User: The target is the RsbU N-terminal domain of a phosphoserine phosphatase from Micrococcales. How can a nanobody grip a site where arginines and acidic side chains crowd around a little exposed hydrocarbon?

Target: MSPHRPARLVVDDLTQDYRATLRRFLPRRDEAARESAYELGRHAFTGGISLLVMTRIHQNVAIEVLRETGPDDRVDVAERSGELLLEVLAAYDMSHRSVLEPRHDDRTP

Starting nanobody: DVQLVESGGGLVQAGGSLGLSCAASGTISSINSMGWYRQAPGKQREMVATSNGGSDTDYADSAKGRFTISRDNAKNTVYLQMNSLKPEDTAVYYCNYYGLRGGGSDDDYWGQGTQVTVSS

Modelled complex:
């Protein structure tokens, strides 16, 4: 079994989860969907998914939604899509801070 | 403005089925959620099922496996098929709509409600 196959399955799962989360967020900035986006970002980080891959997932899903969006709603969709992306990025930013402050144990030689 | 017209309520015996429909008209956003809430006497209104676009749906735990929400976007109409009905499902069922509008309003719209009564 190739060690590269688990990463592809994780990306597919993240894309499905992100799609559902964005569609629930867009009409009124649902707070449960915002929380799910943060947790999705934490999951992606711990699963080794790069920020570039996560941003590509966002781009693909946002394009799907924009293709369904009428002209009067496009600015609002763009704004809200960006807000949800920032929630995901906040999880990466917080997790990156944890890596810069390692806590392996309290014993210091 | 958005107007919602519900239909399909009534009296049914436990174990029976009912279908509800709700047609939306007026200024309909392309990004919206439509769904069903219910309120029993003396209880708070609770979500039953929502259709959030792109085949995304959400169900209350009490509805999973028994109720199915579906949507006809061309008619701006949402449907709730309720199977295996229990006396606990007795309530006024309300259609709900919310979505993006020109001008940025987030206000919910509600139907007048349709009574569903499930006898033992």
């Amino acid at each position: 079994m190739s060690p590269h196959r688990p990463a592809r399955l994780v990306v597919d799962d993240l894309t499905q989860d992100y799609r559902a989360t964005l569609r629930r967020f867009l009409p009124r900035r649902d707070e449960a969907a915002r929380e799910s986006a943060y947790e999705l970002g934490r999951h992606a980080f711990t699963g080794g998914i790069s920020l570039l891959v996560m941003t590509r997932i966002h781009q693909n899903v946002a394009i799907e939604v924009l293709r369904e969006t009428g002209p009067d709603d496009r600015v609002d969709v763009a704004e809200r899509s960006g807000e949800l992306l920032l929630e995901v990025l906040a999880a990466y930013d917080m997790s990156h801070r944890s890596v810069l402050e390692p806590r392996h144990d309290d014993r210091t030689p | 403005d958005v107007q919602l017209v519900e239909s399909g309520g009534g009296l049914v015996q436990a174990g029976g089925s009912l279908g509800l429909s709700c047609a939306a008209s007026g200024t309909i956003s392309s990004i919206n959620s439509m769904g069903w809430y219910r309120q029993a006497p003396g209880k708070q209104r609770e979500m039953v099922a929502t259709s959030n676009g792109g085949s995304d749906t959400d169900y209350a735990d009490s509805a999973k496996g028994r109720f199915t929400i579906s949507r006809d976007n061309a008619k701006n109409t949402v449907y709730l098929q309720m199977n295996s009905l229990k006396p606990e499902d007795t309530a006024v069922y309300y259609c709900n709509y919310y979505g993006l509008r020109g001008g940025g309003s987030d206000d919910d719209y509600w139907g007048q409600g349709t009574q569903v009564t499930v006898s033992s």

Advisor: It has to offset the cost of stripping water from those charges. Initially, binder Ser29 and Ser30 hydrogen-bond to target Asp73, while binder Asp56 and Asp108 pair with target Arg24 and Arg28. Numbering is sequential along each chain, not by an antibody scheme. All structures and binding changes here are computed, not measured in the lab.

User: Would you expect Asn52Thr with Leu100Trp to loosen the binder's hold?

Advisor: Yes, the predicted hold loosens sharply. Asn52 in CDR2 rests against target Arg24, and Leu100 in CDR3 against target Asp73, Asp76 and Arg80. Tryptophan may be too bulky there, but the mutant has no reliable pose to confirm it.

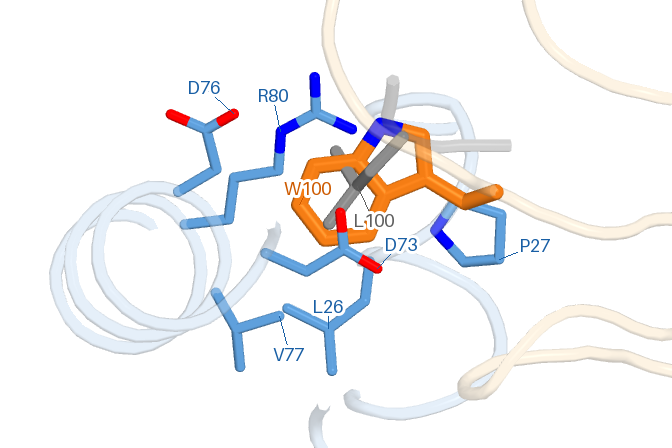
Leu100Trp near target Asp73, Asp76 and Arg80, with the old side chain gray, the new one orange and target residues blue. In every panel, a dashed line is a polar contact in that particular model; the description keeps to bonds found in a majority of the models.

User: Is Leu100Met with Gly102Asn predicted to strengthen or weaken binding?

Advisor: It is predicted to strengthen it, making this the baseline. Met100 keeps leucine's contacts and also reaches target Leu26 and Val77, plausibly because its flexible chain finds their nonpolar surface. Position 102 makes no stable contact before or after, though the substitutions aren't tested separately.

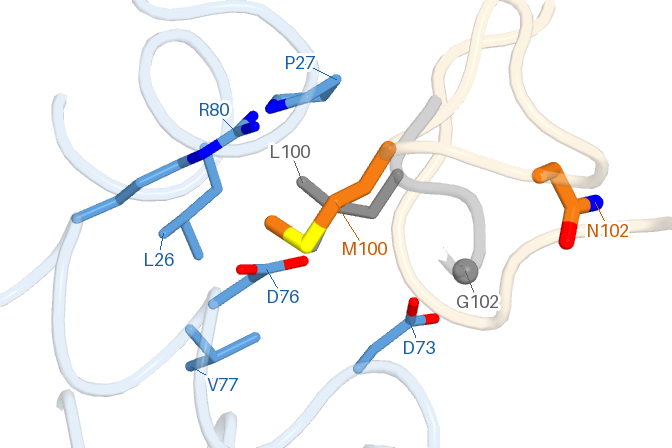
Leu100Met and Gly102Asn, with target Leu26, Asp73 and Val77.

User: Does Gly54Leu with Asp56Ser gain or lose affinity?

Advisor: It loses predicted affinity. In CDR2, Leu54 turns glycine's glancing contact into packing against target Arg23, Leu26 and Val65. But Ser56 gives up the salt bridge to target Arg24, and binder Ile31 leaves target Leu26 and Val77. Those losses may outweigh the gain.

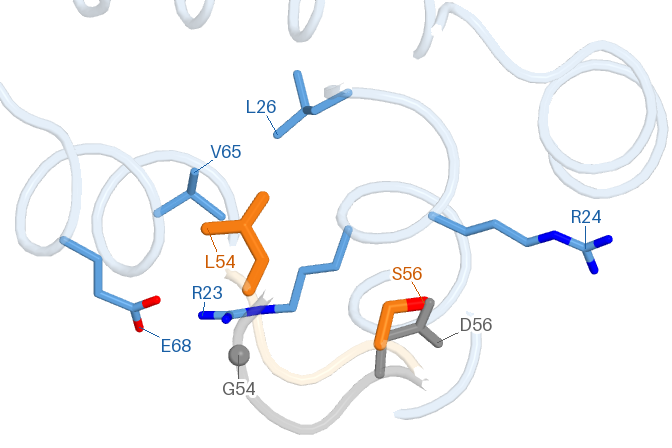
Gly54Leu and Asp56Ser near target Arg23, Arg24 and Leu26, with the old binder laid onto the new pose.

User: Should Asp56Met with Asp108Glu loosen the hold?

Advisor: Yes, greatly, with no dependable pose predicted. Both aspartates form salt bridges in the baseline. Methionine cannot pair with target Arg24, and the longer glutamate may meet target Arg28 poorly.

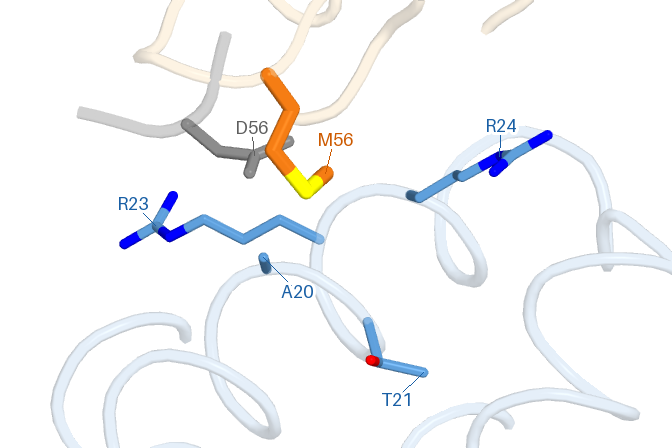
Asp56Met near target Ala20, Arg23 and Arg24.

User: Do Tyr98Trp and Gly99Tyr strengthen or weaken binding?

Advisor: They are predicted to weaken it severely. In CDR3, Tyr98 lies against target Pro27 and Arg28, and Gly99 grazes that proline. Adjacent large rings might crowd this loop, though the mutant's placement is uncertain.

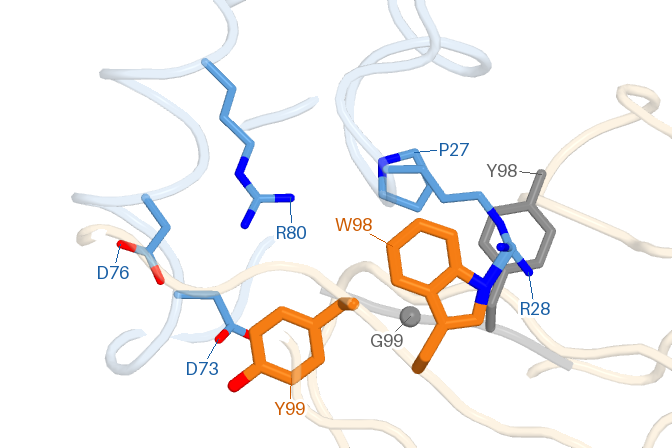
Tyr98Trp and Gly99Tyr near target Pro27 and Arg28.

User: What happens to affinity with Ser33Ala and Arg101Phe?

Advisor: Predicted affinity falls steeply, and no convincing pose emerges. Binder Ser33 only brushes target Pro27, and binder Arg101 only brushes target Asp73, so these contacts don't explain the drop.

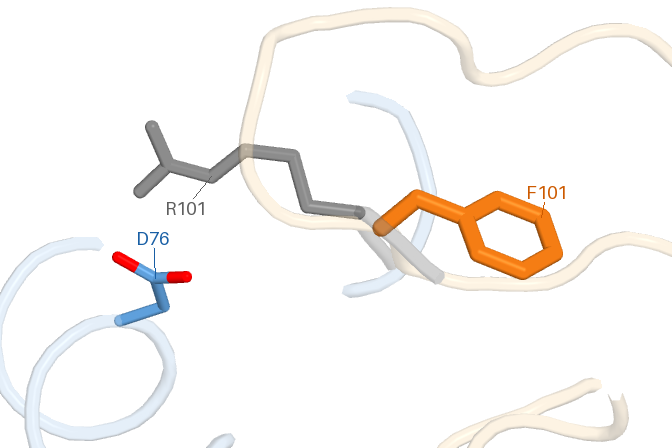
Arg101Phe beside target Asp76.

User: Would Ser29Thr with Arg101Lys loosen the hold?

Advisor: Yes, the modelled hold is much looser. In CDR1, Thr29 loses serine's hydrogen bond to target Asp73, and Ile31 loses target Val77. Lys101 skims target Asp76 and Arg80 instead of Asp73. These modest changes don't fully explain so large a loss.

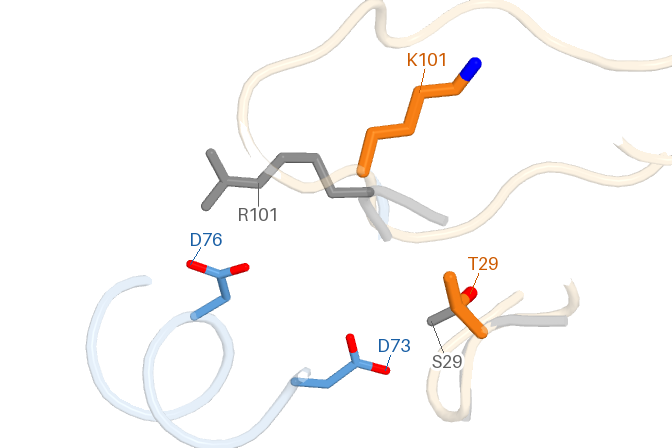
Ser29Thr and Arg101Lys near target Asp73 and Asp76.

User: Is binding stronger or weaker with Asn52Trp and Thr57Ala?

Advisor: It is predicted to be stronger, and this mutant becomes the baseline. Trp52 lies against target Arg23 and Arg24, as asparagine does, but an aromatic face may suit arginines better. Binder Arg101 also gains a salt bridge to target Asp73. The gain comes despite losing position 57's backbone hydrogen bond and Asp56's salt bridge, both to target Arg24, and Ser29's bond to target Asp73.

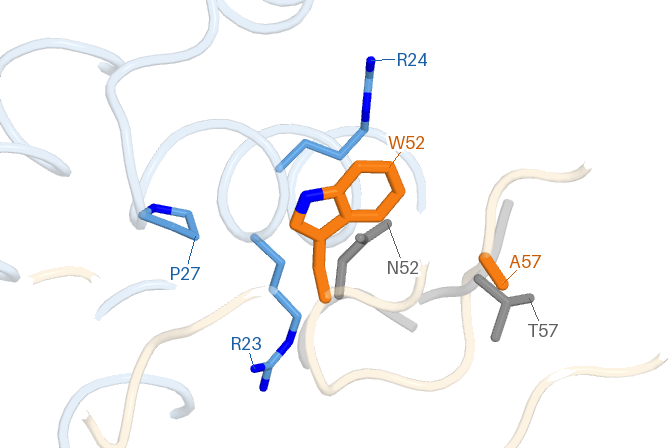
Asn52Trp and Thr57Ala near target Arg23 and Arg24.

User: Does Ser30Gln with Trp52Tyr gain or lose affinity?

Advisor: Neither; predicted affinity is about the same, and the baseline stays. Tyr52 keeps the packing on both target arginines. Gln30 still bonds to the backbone of target Gly70 but lets go of target Asp73, which binder Ser29 picks up, perhaps in compensation.

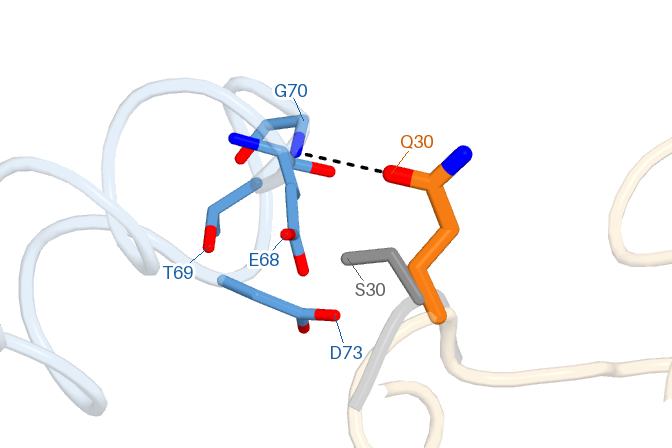
Ser30Gln near target Gly70 and Asp73.

User: Would you expect Gly53Pro with Asp56Gly to loosen the hold?

Advisor: Yes, the predicted loss is large, with no trustworthy pose. Binder Gly53 just reaches target Arg23, and Asp56 now rests on target Ala20. Adding a rigid proline and a flexible glycine could reshape CDR2.

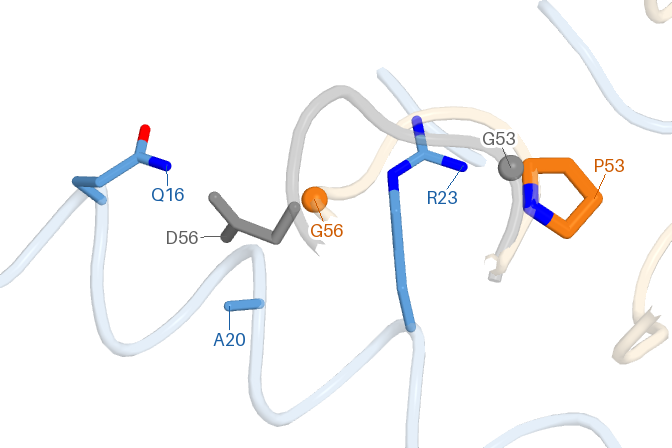
Gly53Pro and Asp56Gly near target Ala20 and Arg23, with the mutant laid onto the earlier pose.

User: Do Tyr98Glu and Gly99Ala strengthen or weaken binding?

Advisor: Predicted binding is far weaker, and the pose is unresolved. Ala99 adds a methyl beside target Pro27. Glu98 could in principle pair with target Arg28, but it removes the ring that covers that arginine and Pro27, which may matter more.

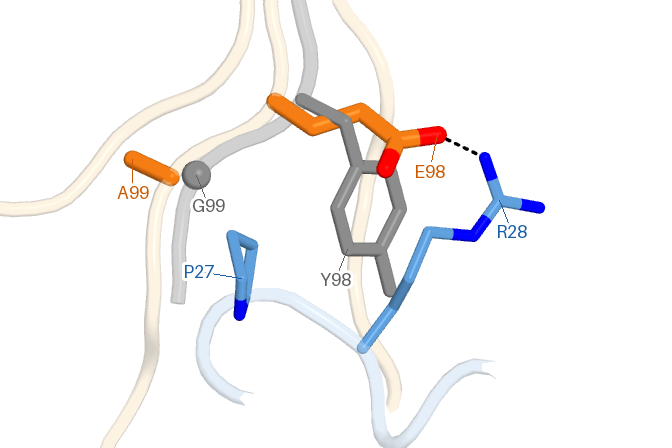
Tyr98Glu and Gly99Ala near target Pro27 and Arg28.

User: Is affinity gained or lost with Asp58Glu and Gly99Arg?

Advisor: Predicted affinity rises, giving a new baseline. Glu58 keeps the salt bridge that Asp58 makes with target Arg24. Where glycine hardly reaches the target, Arg99 forms salt bridges to target Asp73 and Asp76, which plausibly outweigh repulsion from nearby target Arg80. The pose also shifts: binder Ser33 now engages target Pro27 and Arg28, while binder Ile31 and Tyr98 leave Pro27 and Met100 leaves target Leu26. Neither substitution can take sole credit.

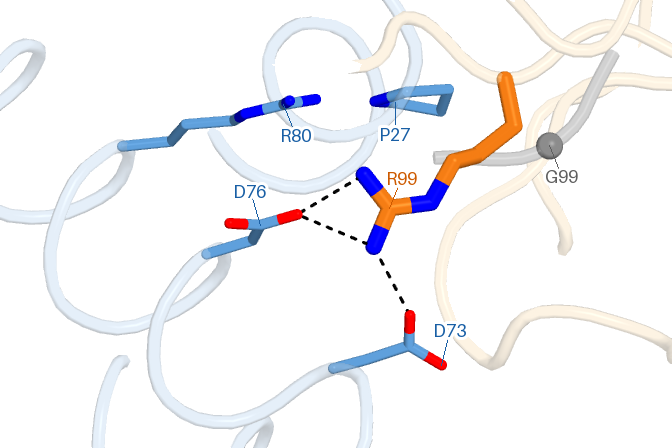
Gly99Arg near target Asp73, Asp76 and Arg80.

User: Should Arg99Val with Asn102Gly loosen the hold?

Advisor: Yes, drastically, and the prediction settles on no clear pose. In the shifted baseline, binder Asn102 hydrogen-bonds to target Arg29, Asp76, Glu79 and Arg80. Glycine lacks its amide, and valine cannot make Arg99's salt bridges, so CDR3 probably loses its polar anchors.

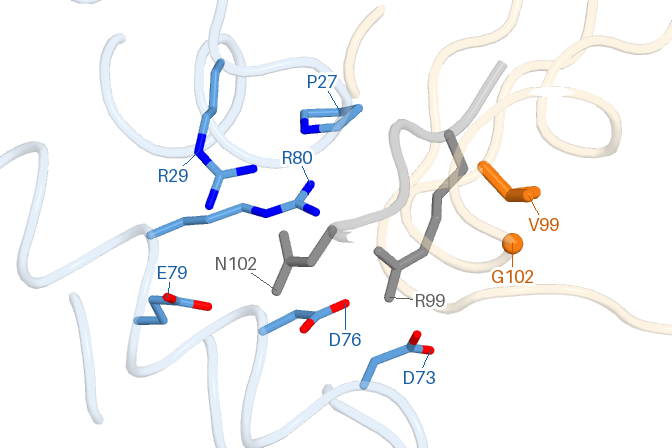
Arg99Val and Asn102Gly near target Arg29, Asp76 and Arg80, with the mutant laid onto the earlier pose.

User: Is Asp56Ile with Asn102His expected to strengthen or weaken binding?

Advisor: It is expected to weaken it greatly, leaving no credible pose. Binder Asp56 now only grazes target Ala20, so suspicion falls on His102, whose ring may not reproduce the amide's hydrogen-bond geometry.

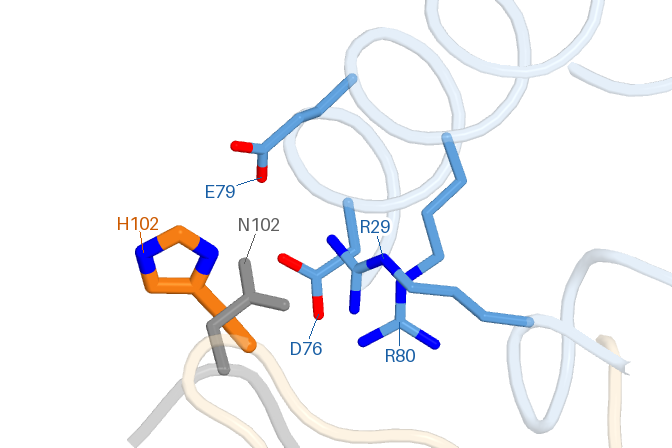
Asn102His near target Arg29, Asp76, Glu79 and Arg80, with the mutant laid onto the earlier pose.

User: Does Ser30Asp with Asn32Tyr gain or lose affinity?

Advisor: It loses predicted affinity. Asp30 keeps most of serine's contacts but replaces the hydroxyl's bond to target Asp73 with a nearby like charge, the likely cost. Binder position 32 scarcely meets target Pro27 either way.

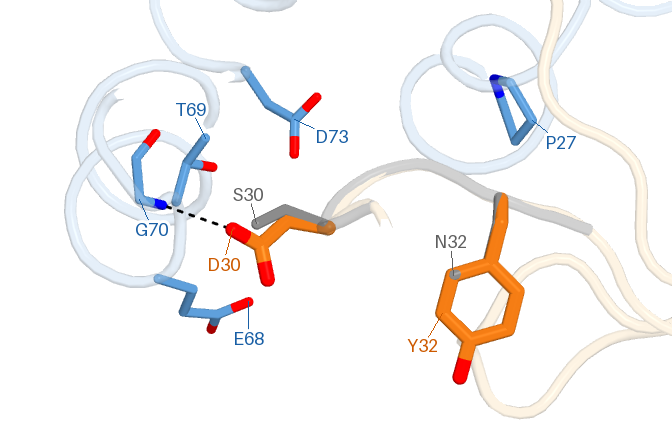
Ser30Asp and Asn32Tyr near target Pro27, Gly70 and Asp73.

User: Would Trp52Tyr with Asn102Arg loosen the hold?

Advisor: Yes, the predicted hold is far looser, with no reliable pose. Tyr52 is tolerated against target Arg23 and Arg24 in an earlier mutant, which points tentatively to Arg102. It would put a long, positive side chain beside target Arg29 and Arg80.

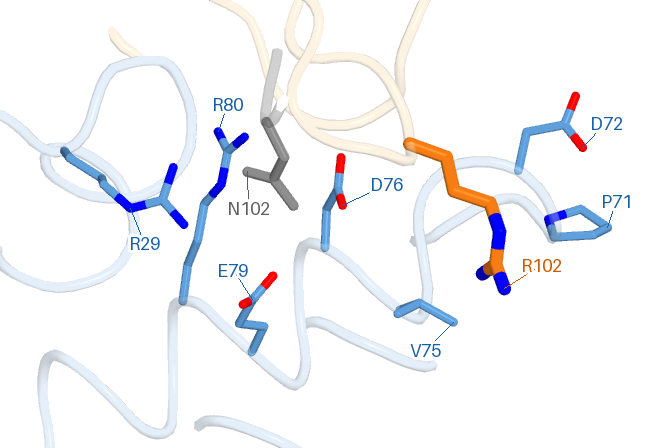
Asn102Arg near target Arg29, Asp76, Glu79 and Arg80, with the mutant laid onto the earlier pose.

User: Which design comes out best?

Advisor: The one carrying Asn52Trp, Thr57Ala, Asp58Glu, Gly99Arg, Leu100Met and Gly102Asn. It is predicted to bind far better than the start, with a confidently modelled interface.

Final nanobody: DVQLVESGGGLVQAGGSLGLSCAASGTISSINSMGWYRQAPGKQREMVATSWGGSDAEYADSAKGRFTISRDNAKNTVYLQMNSLKPEDTAVYYCNYYRMRNGGSDDDYWGQGTQVTVSS

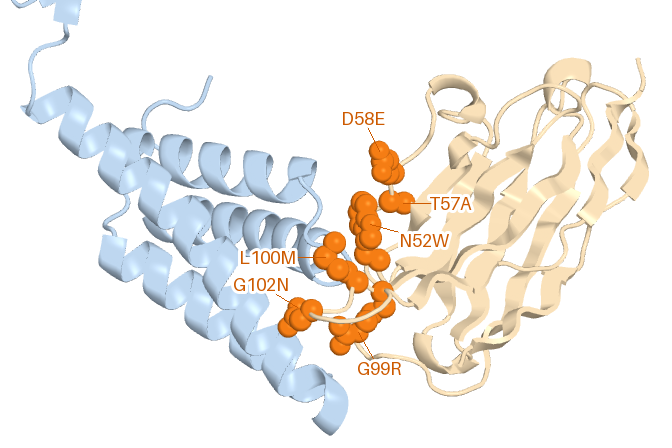
The final complex, with the target pale blue, the binder pale orange and side chains that differ from the start as orange spheres.

User: What does this target want from a binder?

Advisor: In CDR3, the predictions favor arginine at 99 for target Asp73 and Asp76, and a small neutral amide at 102 among target Arg29, Asp76, Glu79 and Arg80. They favor Tyr98 against target Arg28, and a flexible Met100, which ends up against target Arg28 and Arg29 with its backbone bonded to target Pro27 and Arg80.

In CDR2, they favor an aromatic ring at 52 against target Arg23 and Arg24, and an acid at 58 for Arg24. In CDR1, they favor a neutral hydrogen-bond donor at 30 near target Gly70 and Asp73, a nonpolar Ile31 on target Leu26 and Val77, and Ser33 bonding to target Arg28.

They disfavor an acid at 30, tryptophan at 100, and replacing Tyr98, Arg101 or Asn102 with the residues tried. Because the substitutions come in pairs, each of these preferences remains an inference.